Interviewer: The target is a DUF4783 domain-containing protein: MRTFIVILISLFSFSIHASNEDTLTLSLNDAGDDIASAIREGDASKLAAFFASTIELSVPGKKGSYSKTQAEMIMREFFETYPPTSFTITAEGKSAAYSLYAIGSYVSDAKTFKTYYLIRRADTGFTLHILKFEEK

The starting design is a 69-residue minibinder: DEEEIRRILRQFFELMEEEQRELGSDDEDADEDRDYLIFRIFLRFAMQFDDDEDQKLFVKIFNEFLNAQ

Co-folded model of the target and the binder:
């Protein structure tokens, strides 16, 4: 009796994951690509379109939680100070809850940074919740 | 090394599962808070690796544990 119940619960859990996830996964991948493209282009306005209403942001000299507007201004200054020559995703992962974690290599003439960010599902699409640039 | 990373992550996810059961696993806000907590811990560990290959291995194993849940 218990063995059949455990098996049914496992099969039931597997079945629940089947139906709409491919579409959401494609949308998550598209948001991830657009965010990476915005960083690679140094485009603060394009990047800020993905910011959550409050985003945890870290760049040299500024670290904290900021509004979408404040974070856009900070990133515009960062891109002007350290214009990107390349940006490459070096590692990423996805959760079952449609979050994407990413690590990237951000190269500018002056400095190289490791970039860390988190994208999460929102009511209308996907938003960027954490974005950090660490000089390495 | 890979085996040490797997052991640490196994212990981490076991603690997260126990904490979630004690808080009542039906809470939708708890699931959102769990994902945020998982990422903050992931970030702390990932930032400690100087070598890109070690960092890639850490991420690979982290994703295995996430998807095994």
């Amino acid at each position: 009796m218990r063995t059949f119940i455990v098996i049914l619960i496992s099969l039931f859990s597997f079945s629940i994951h089947a139906s709409n996830e491919d579409t959401l996964t494609l949308s998550l991948n598209d948001a991830g690509d657009d965010i990476a493209s915005a960083i690679r282009e140094g485009d603060a306005s394009k990047l800020a379109a993905f910011f959550a209403s409050t985003i945890e942001l870290s760049v040299p000299g500024k670290k904290g939680s900021y509004s979408k507007t404040q974070a856009e201004m900070i990133m515009r200054e960062f891109f002007e100070t350290y214009p990107p020559t390349s940006f490459t995703i070096t590692a990423e992962g996805k959760s079952a809850a449609y979050s994407l974690y990413a690590i990237g290599s951000y190269v500018s003439d002056a400095k190289t940074f490791k970039t860390y960010y988190l994208i999460r599902r929102a009511d209308t699409g996907f938003t960027l919740h954490i974005l950090k640039f660490e000089e390495k | 090394d890979e085996e040490e990373i797997r052991r640490i992550l196994r212990q981490f996810f076991e603690l997260m599962e126990e904490e979630q059961r004690e808080l009542g696993s039906d809470d939708e806000d708890a699931d959102e808070d769990r994902d945020y907590l998982i990422f903050r811990i992931f970030l702390r560990f990932a930032m400690q690796f100087d070598d890109d290959e070690d960092q890639k291995l850490f991420v690979k194993i982290f994703n295995e544990f996430l998807n095994a849940q």

Where do they meet?

Designer: Binder helices 2 and 3 lie across the target's strands, covering Tyr101, Tyr116 and Leu118, with charged Lys114 and Arg120 nearby. Residues numbered above 69 always belong to the target. Every structure and outcome here is computed, not measured.

Interviewer: Binder Phe62 rests against target Tyr101. Claim: F62R improves on the starting design. Agree or disagree?

Designer: Disagree; it is predicted to bind worse, so Phe62 stays. No reliable pose emerges, but a charged side chain plausibly suits this aromatic contact poorly.

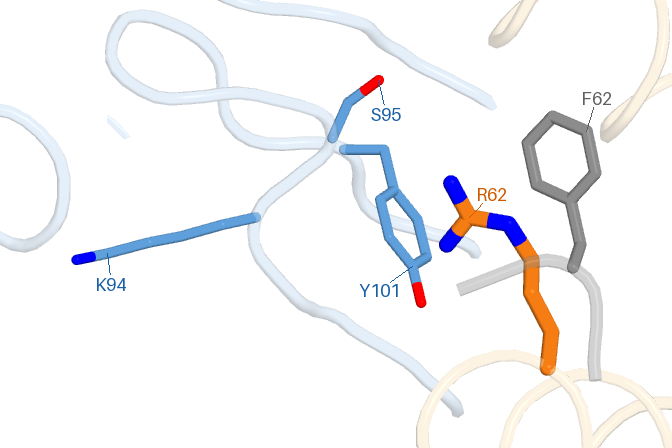
F62R near target Lys94, Ser95 and Tyr101, with the old side chain gray, the new one orange and target residues blue. In every panel, a dashed line is a polar contact in that particular model; the text follows the consensus of the predictions, so the two can differ.

Interviewer: Binder Asp33 has no steady target contact. Is D33E an improvement?

Designer: Yes, a large predicted improvement, and it is carried forward. Glu33 forms a salt bridge with target Arg120, probably because the extra methylene lets its carboxylate reach. The pose shifts, and binder Glu32 also pairs with that arginine.

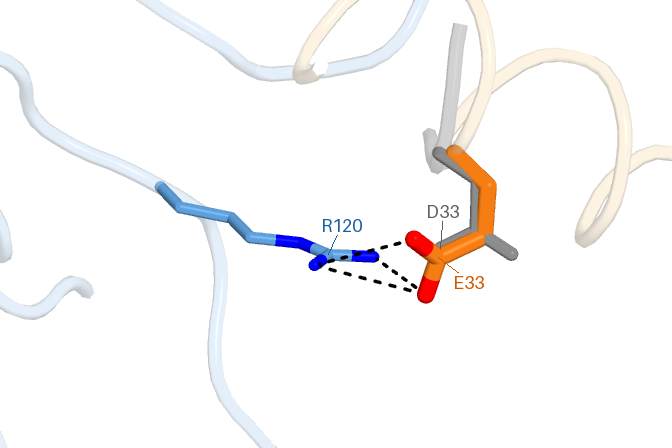
D33E beside target Arg120, with the old binder laid onto the new pose.

Interviewer: Binder Phe39 nestles among target Gly93, Tyr101 and Leu118, while Asp52 pairs with Lys114. Is binding better after F39Y and D52N, or not?

Designer: Not. It's predicted to be worse, and both are dropped. In a shifted pose, Tyr39 hydrogen-bonds to the backbone of Lys94 and Ser95, while Asn52 reduces the salt bridge to a hydrogen bond. Either burying a hydroxyl or losing the charge could be the cost.

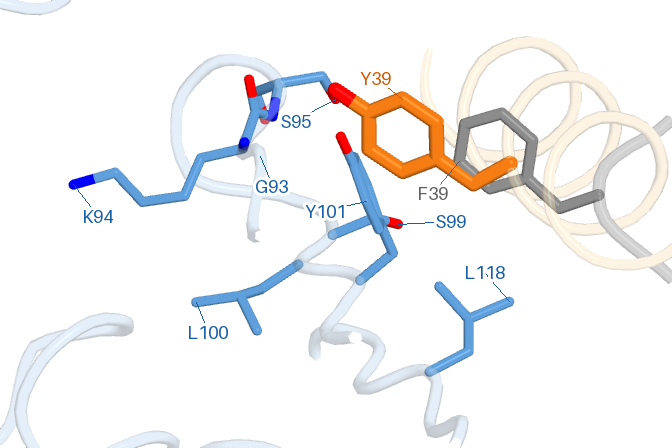
F39Y among target Gly93, Lys94, Ser95, Tyr101 and Leu118.

Interviewer: Binder Glu32 pairs with Arg120, Tyr36 lies against Leu118, Arg120 and His129, and Phe39 sits as before. Claim: E32Y, Y36F and M39's introduction through F39M make a better binder. Agree?

Designer: Agree, it is predicted to bind better and becomes the best design so far. Tyr32 lies along target Tyr98, Arg120 and Arg121, hydrogen-bonding to the Arg121 backbone. Phe36 keeps the same neighbors, suggesting the hydroxyl is dispensable, and flexible Met39 meets Tyr101 and Leu118. No single mutation can take the credit.

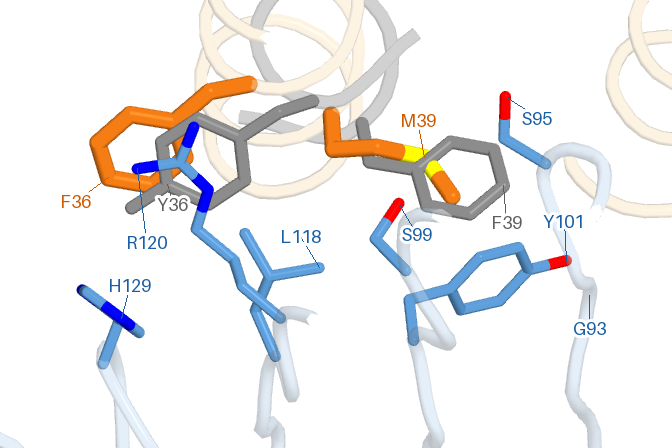
F39M and Y36F with target Tyr101, Leu118, Arg120 and His129.

Interviewer: Binder Phe36 now covers Leu118, Arg120 and His129, and Asp52 still pairs with Lys114. Is F36I with D52H an improvement?

Designer: No, it's a big predicted step backward, and neither is kept. Without a dependable pose, I can only suspect the loss of the flat ring, the negative charge, or both.

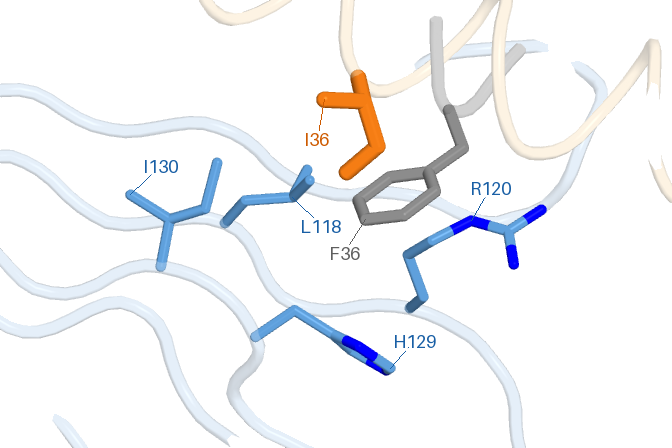
F36I near target Leu118, Arg120, His129 and Ile130.

Interviewer: Binder Met16 and Phe65 make no steady contact with the target. Is binding better after M16I and F65Y?

Designer: Better, yes, in the prediction, so both go forward. Neither new residue steadily touches the target, though binder Met39 gains contact with Ser99 and Asp52 a salt bridge with Lys136. The effect may be indirect; the contacts don't settle it.

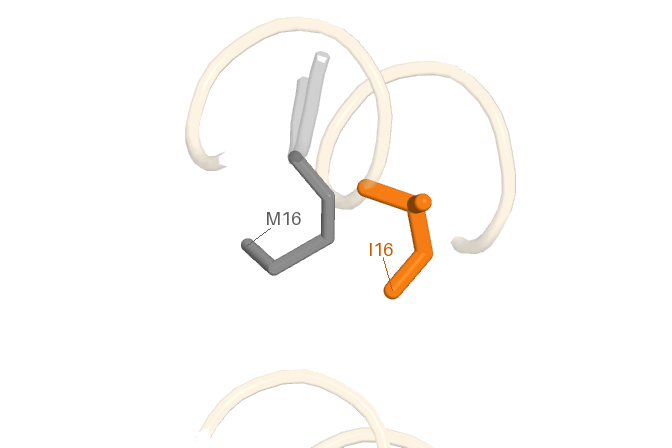
M16I, with the old binder laid onto the new pose and no target residue close enough to draw.

Interviewer: Binder Met47 leans on Tyr116 and Lys132, and Asn63 hydrogen-bonds to Tyr101 and the Glu92 backbone. Claim: M47R with N63D binds better. Agree or disagree?

Designer: Disagree; modelled binding is worse, so both are discarded. Arg47 gains a salt bridge with target Glu134 but brings its positive charge close to Lys132. Asp63 keeps the Tyr101 bond and loses the backbone one, perhaps because it lacks asparagine's donor group. Either change could hurt.

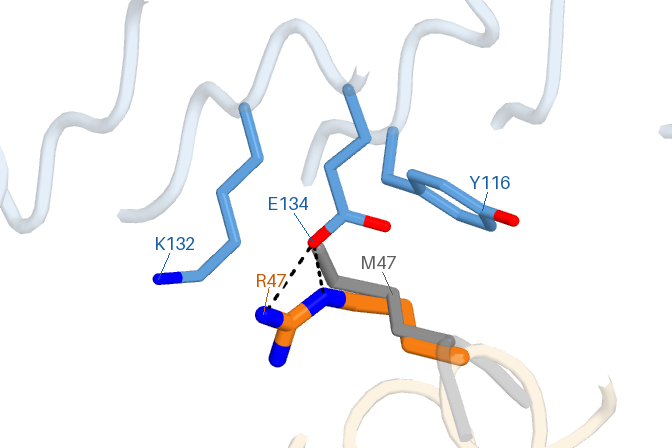
M47R with target Tyr116, Lys132 and Glu134, the old binder overlaid on the new pose.

Interviewer: Binder Arg40 touches Ile130, Leu43 sits among Tyr101, Tyr116 and Ile130, and Leu66 meets Gly93 and Ser95. Are R40K, L43F and L66M together an improvement?

Designer: No, predicted binding falls sharply, and none stays. Lys40 pairs with target Glu56, Phe43 reaches Tyr117, and Met66 only grazes Ser95. The pose shifts and binder Tyr32 loses Arg121, so the bulkier Phe43 may be displacing the helix.

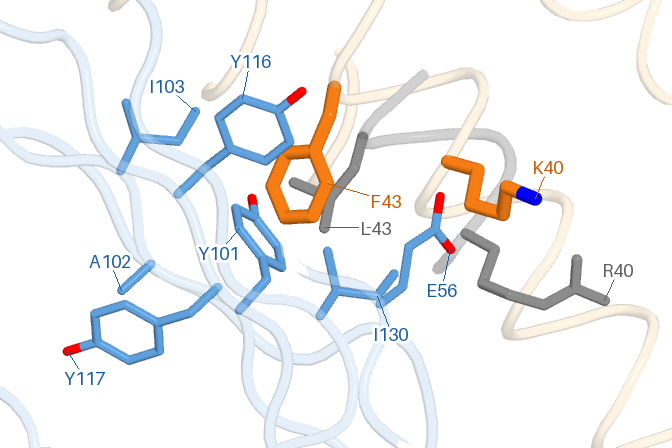
L43F and R40K with target Glu56, Tyr101, Tyr116, Tyr117 and Ile130.

Interviewer: Binder Phe36 still covers Leu118, Arg120 and His129, while Val59 just brushes Ala91, Tyr101 and Ile103. Is binding better after F36L and V59H, or not?

Designer: Not. It's computed to be far worse, and the variant is dropped. There is no trustworthy pose. Leucine, like isoleucine, may be a poor substitute for the ring, although the larger, more polar His59 could also be responsible.

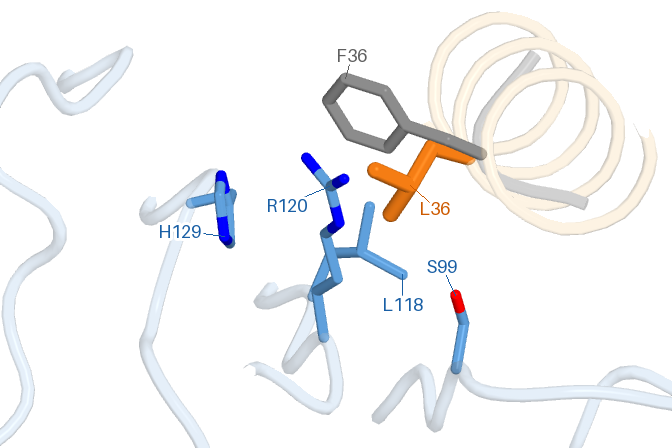
F36L near target Ser99, Leu118, Arg120 and His129.

Interviewer: Binder Tyr32 lies along Tyr98, Arg120 and Arg121, Asp35 hydrogen-bonds to Ser95 and Ser99, and Asp52 pairs with Lys114 and Lys136. Claim: Y32W, D35Y and D52M improve binding. Agree?

Designer: Disagree; it is predicted to bind far worse, so none is kept. The pose shifts, with Trp32 and Tyr35 both reaching target Leu118 and Met52 touching Thr90. The salt bridges from binder positions 33 and 52 vanish, and the added bulk probably cannot repay that loss.

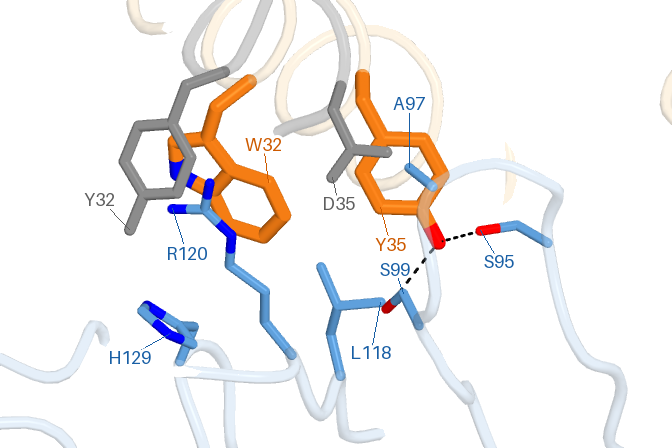
Y32W and D35Y with target Ser95, Ser99, Leu118, Arg120 and His129, the old binder overlaid on the new pose.

Interviewer: Binder Tyr32 has those same contacts, loop residue Asp50 has no steady partner, and Gln55 hydrogen-bonds to Lys114 and Tyr116. Does the variant with Y32E, D50K and Q55L improve on the best design so far?

Designer: Yes, a predicted improvement, and all three are carried forward. Glu32 touches target Ala97, Lys50 has no steady partner, and Leu55 rests against Lys114. Binder Met39 and Arg40 gain contacts with Lys94 and Leu118, respectively. New packing may outweigh the lost hydrogen bonds, and tyrosine at 32 is evidently not essential.

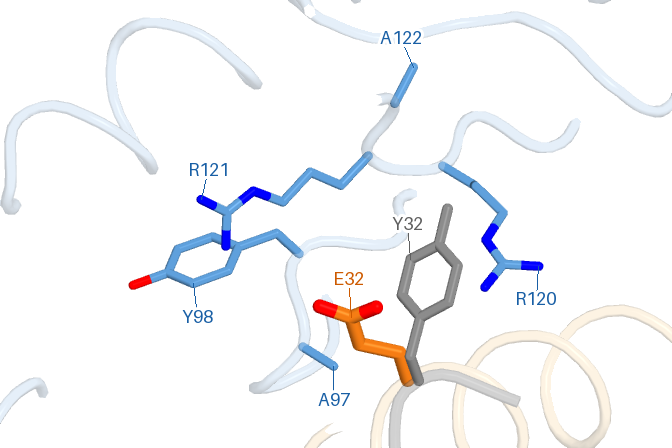
Y32E near target Ala97, Tyr98, Arg120 and Arg121.

Interviewer: Binder Asp35 hydrogen-bonds to Ser95 and the Ala97 backbone, Leu43 touches Tyr101 and Tyr116, and Glu64 has no steady contact. Is binding better after D35N, L43I and E64A?

Designer: Not better; essentially unchanged in the prediction, so they aren't adopted. Asn35 keeps target Ser95 but loses Ala97, Ile43 meets Tyr116, Leu118 and Ile130, and Ala64 has no steady partner. These look like roughly even trades.

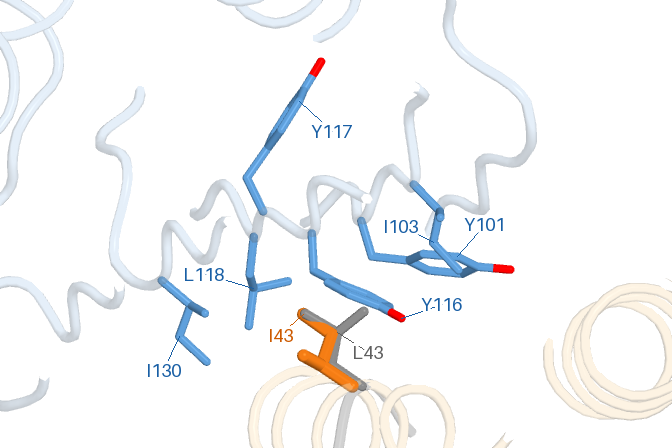
L43I among target Tyr101, Tyr116, Leu118 and Ile130.

Interviewer: Binder Glu28 has no steady contact, Met47 leans on Tyr116 and Lys132, and Leu66 covers Gly93. Claim: E28H, M47Y and L66D make a better binder. Agree or disagree?

Designer: Disagree; expected binding is far worse, and all are dropped. His28 finds no partner, Tyr47 adds target Glu134, and Asp66 scarcely reaches Lys94. Binder Asn63 also loses its bond to the Glu92 backbone. A carboxylate probably covers glycine poorly, though the tyrosine may share the blame.

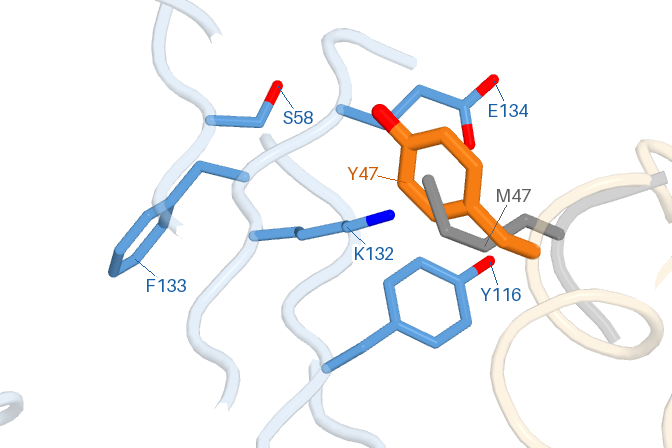
M47Y with target Tyr116, Lys132, Phe133 and Glu134.

Interviewer: Binder Glu17, in helix 1, makes no steady target contact. Is E17D an improvement?

Designer: No, it's predicted to be on par, so Glu17 stays. Asp17 is also away from the target, where shortening a side chain while keeping its charge presumably matters little.

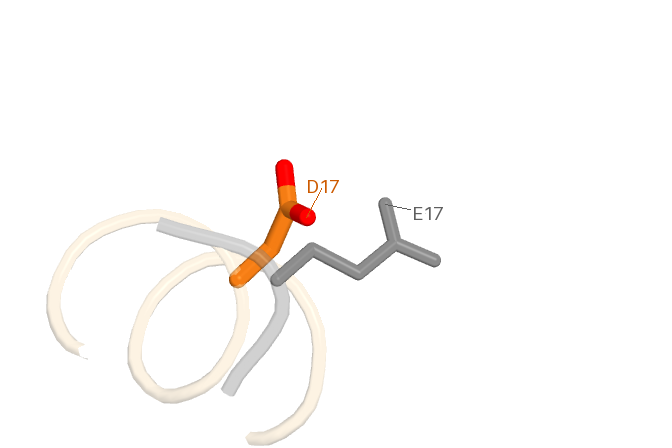
E17D, with no target residue near enough to draw.

Interviewer: Binder Glu32 touches Ala97, Arg40 lies across Leu118 and Ile130, and Asp52 pairs with Lys114. Is binding better after E32K, R40Y and D52E, or not?

Designer: Not. It's modelled as far worse, and none is retained. Lys32 touches target Tyr98, Tyr40 keeps only Ile130, and Glu52 preserves the salt bridge. Binder Arg44 comes close to Lys132. Repulsion there, or between Lys32 and the target's arginines, may contribute.

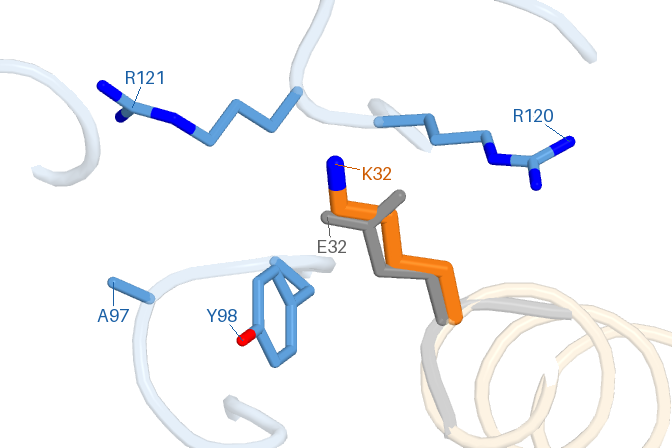
E32K near target Ala97, Tyr98, Arg120 and Arg121.

Interviewer: Binder Asp29 has no steady partner, Glu32 touches Ala97, and Phe36 covers Leu118, Arg120 and His129. Claim: D29Q, E32W and F36E beat the best design so far. Agree?

Designer: Disagree; predicted binding is far worse, so the design stands. Gln29 stays unengaged and Trp32 meets target Tyr98 and Arg120. Glu36 forms a salt bridge with Arg120, but binder Glu33 loses its own, and position 36 no longer touches Leu118 or His129. Charge pairing seems a poor replacement for the ring's packing.

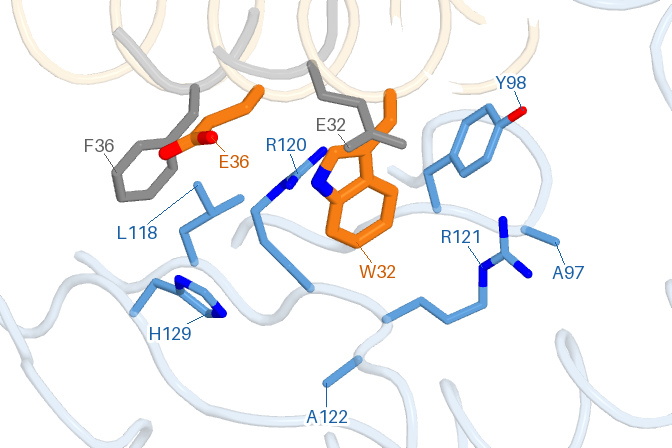
E32W and F36E with target Tyr98, Leu118, Arg120 and His129.

Interviewer: With binder Glu32 against Ala97 and Met47 against Tyr116 and Lys132, is E32G plus M47Y an improvement?

Designer: No, it's a large step backward in the prediction, and both are dropped. Gly32 merely skims target Tyr98 and Ser99, while Tyr47 again adds Glu134. Glycine may destabilize the helix, and a rigid ring may fit position 47 less well than methionine.

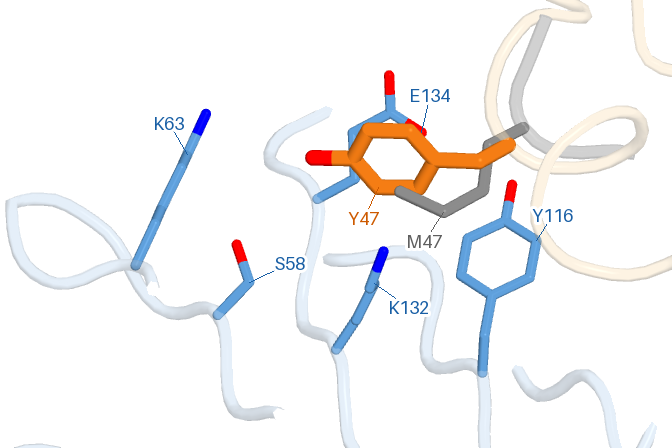
M47Y beside target Tyr116, Lys132 and Glu134.

Interviewer: Binder Asp29 has no steady contact, Leu43 touches Tyr101 and Tyr116, and Phe62 rests on Tyr101. Is binding better after D29W, L43F and F62L?

Designer: No, it's predicted to be far worse, and none stays. Trp29 finds no partner, Leu62 still meets target Tyr101, and Phe43 spreads onto Tyr117, Leu118 and Ile130. Yet binder Met39, Arg40 and Leu66 all lose packing, again suggesting that bulk at 43 costs contacts elsewhere, though losing the ring at 62 could matter too.

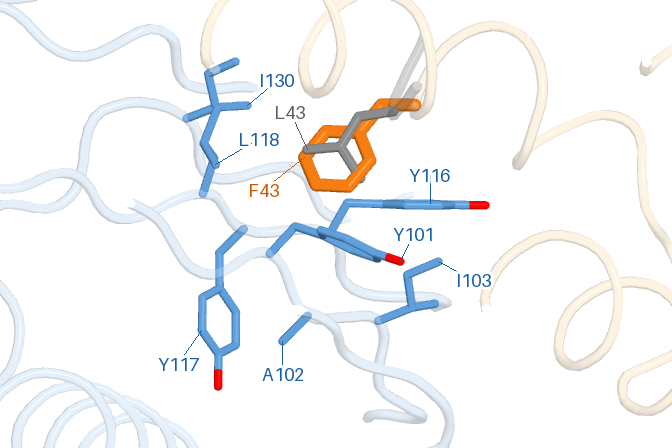
L43F among target Tyr101, Tyr116, Tyr117, Leu118 and Ile130.

Interviewer: Binder Arg40 lies across Leu118 and Ile130. Claim: R40K makes a better binder. Agree or disagree?

Designer: Disagree; predicted binding is about equal, so Arg40 stays. Lys40 touches the same residues, probably through the hydrocarbon stem both side chains have. That points toward L43F or L66M in the earlier variant containing R40K, although the background differs.

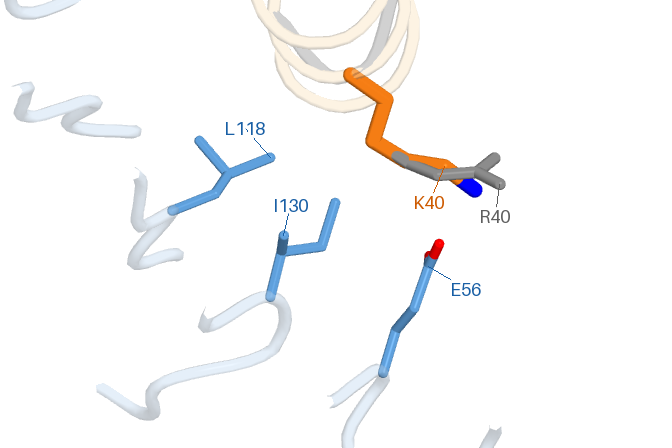
R40K with target Glu56, Leu118 and Ile130.

Interviewer: Which design is best overall?

Designer: The one carrying M16I, D33E, Y36F, F39M, D50K, Q55L and F65Y, with position 32 back at glutamate. It is predicted to bind far better than the start, with a confidently modelled interface.

Its sequence is: DEEEIRRILRQFFELIEEEQRELGSDDEDADEERDFLIMRIFLRFAMQFKDDEDLKLFVKIFNEYLNAQ

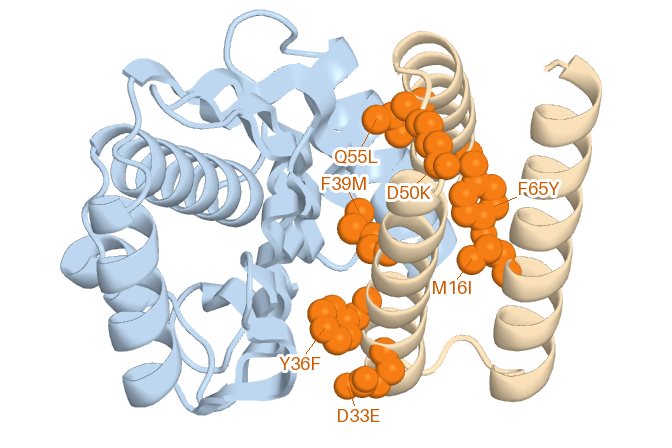
The final complex, with the target pale blue, the binder pale orange and side chains that differ from the start as orange spheres.

Interviewer: So what does this target want from a binder?

Designer: The predictions favor a closely fitted nonpolar face over target Tyr101, Tyr116 and Leu118. On the binder, that means phenylalanine at 36 and 62, methionine at 39 and 47, leucine or perhaps isoleucine at 43, and leucine at 55 and 66. Either arginine or lysine serves at 40.

Around that face, they favor Glu33 reaching target Arg120, the clearest gain from a single mutation, along with Asp52 pairing with Lys114, Asn63 bonding to the Glu92 backbone, and a small polar residue at 35 for Ser95.

They disfavor arginine at 62 and variants that remove the ring at 36, put rings at 43 or 47, replace Asp52, or place lysine, glycine or tryptophan at 32. Apart from the first, those warnings come from combined mutations, so each is less certain. Above all, a new salt bridge or hydrogen bond is no guarantee of better predicted binding when it disturbs contacts already in place.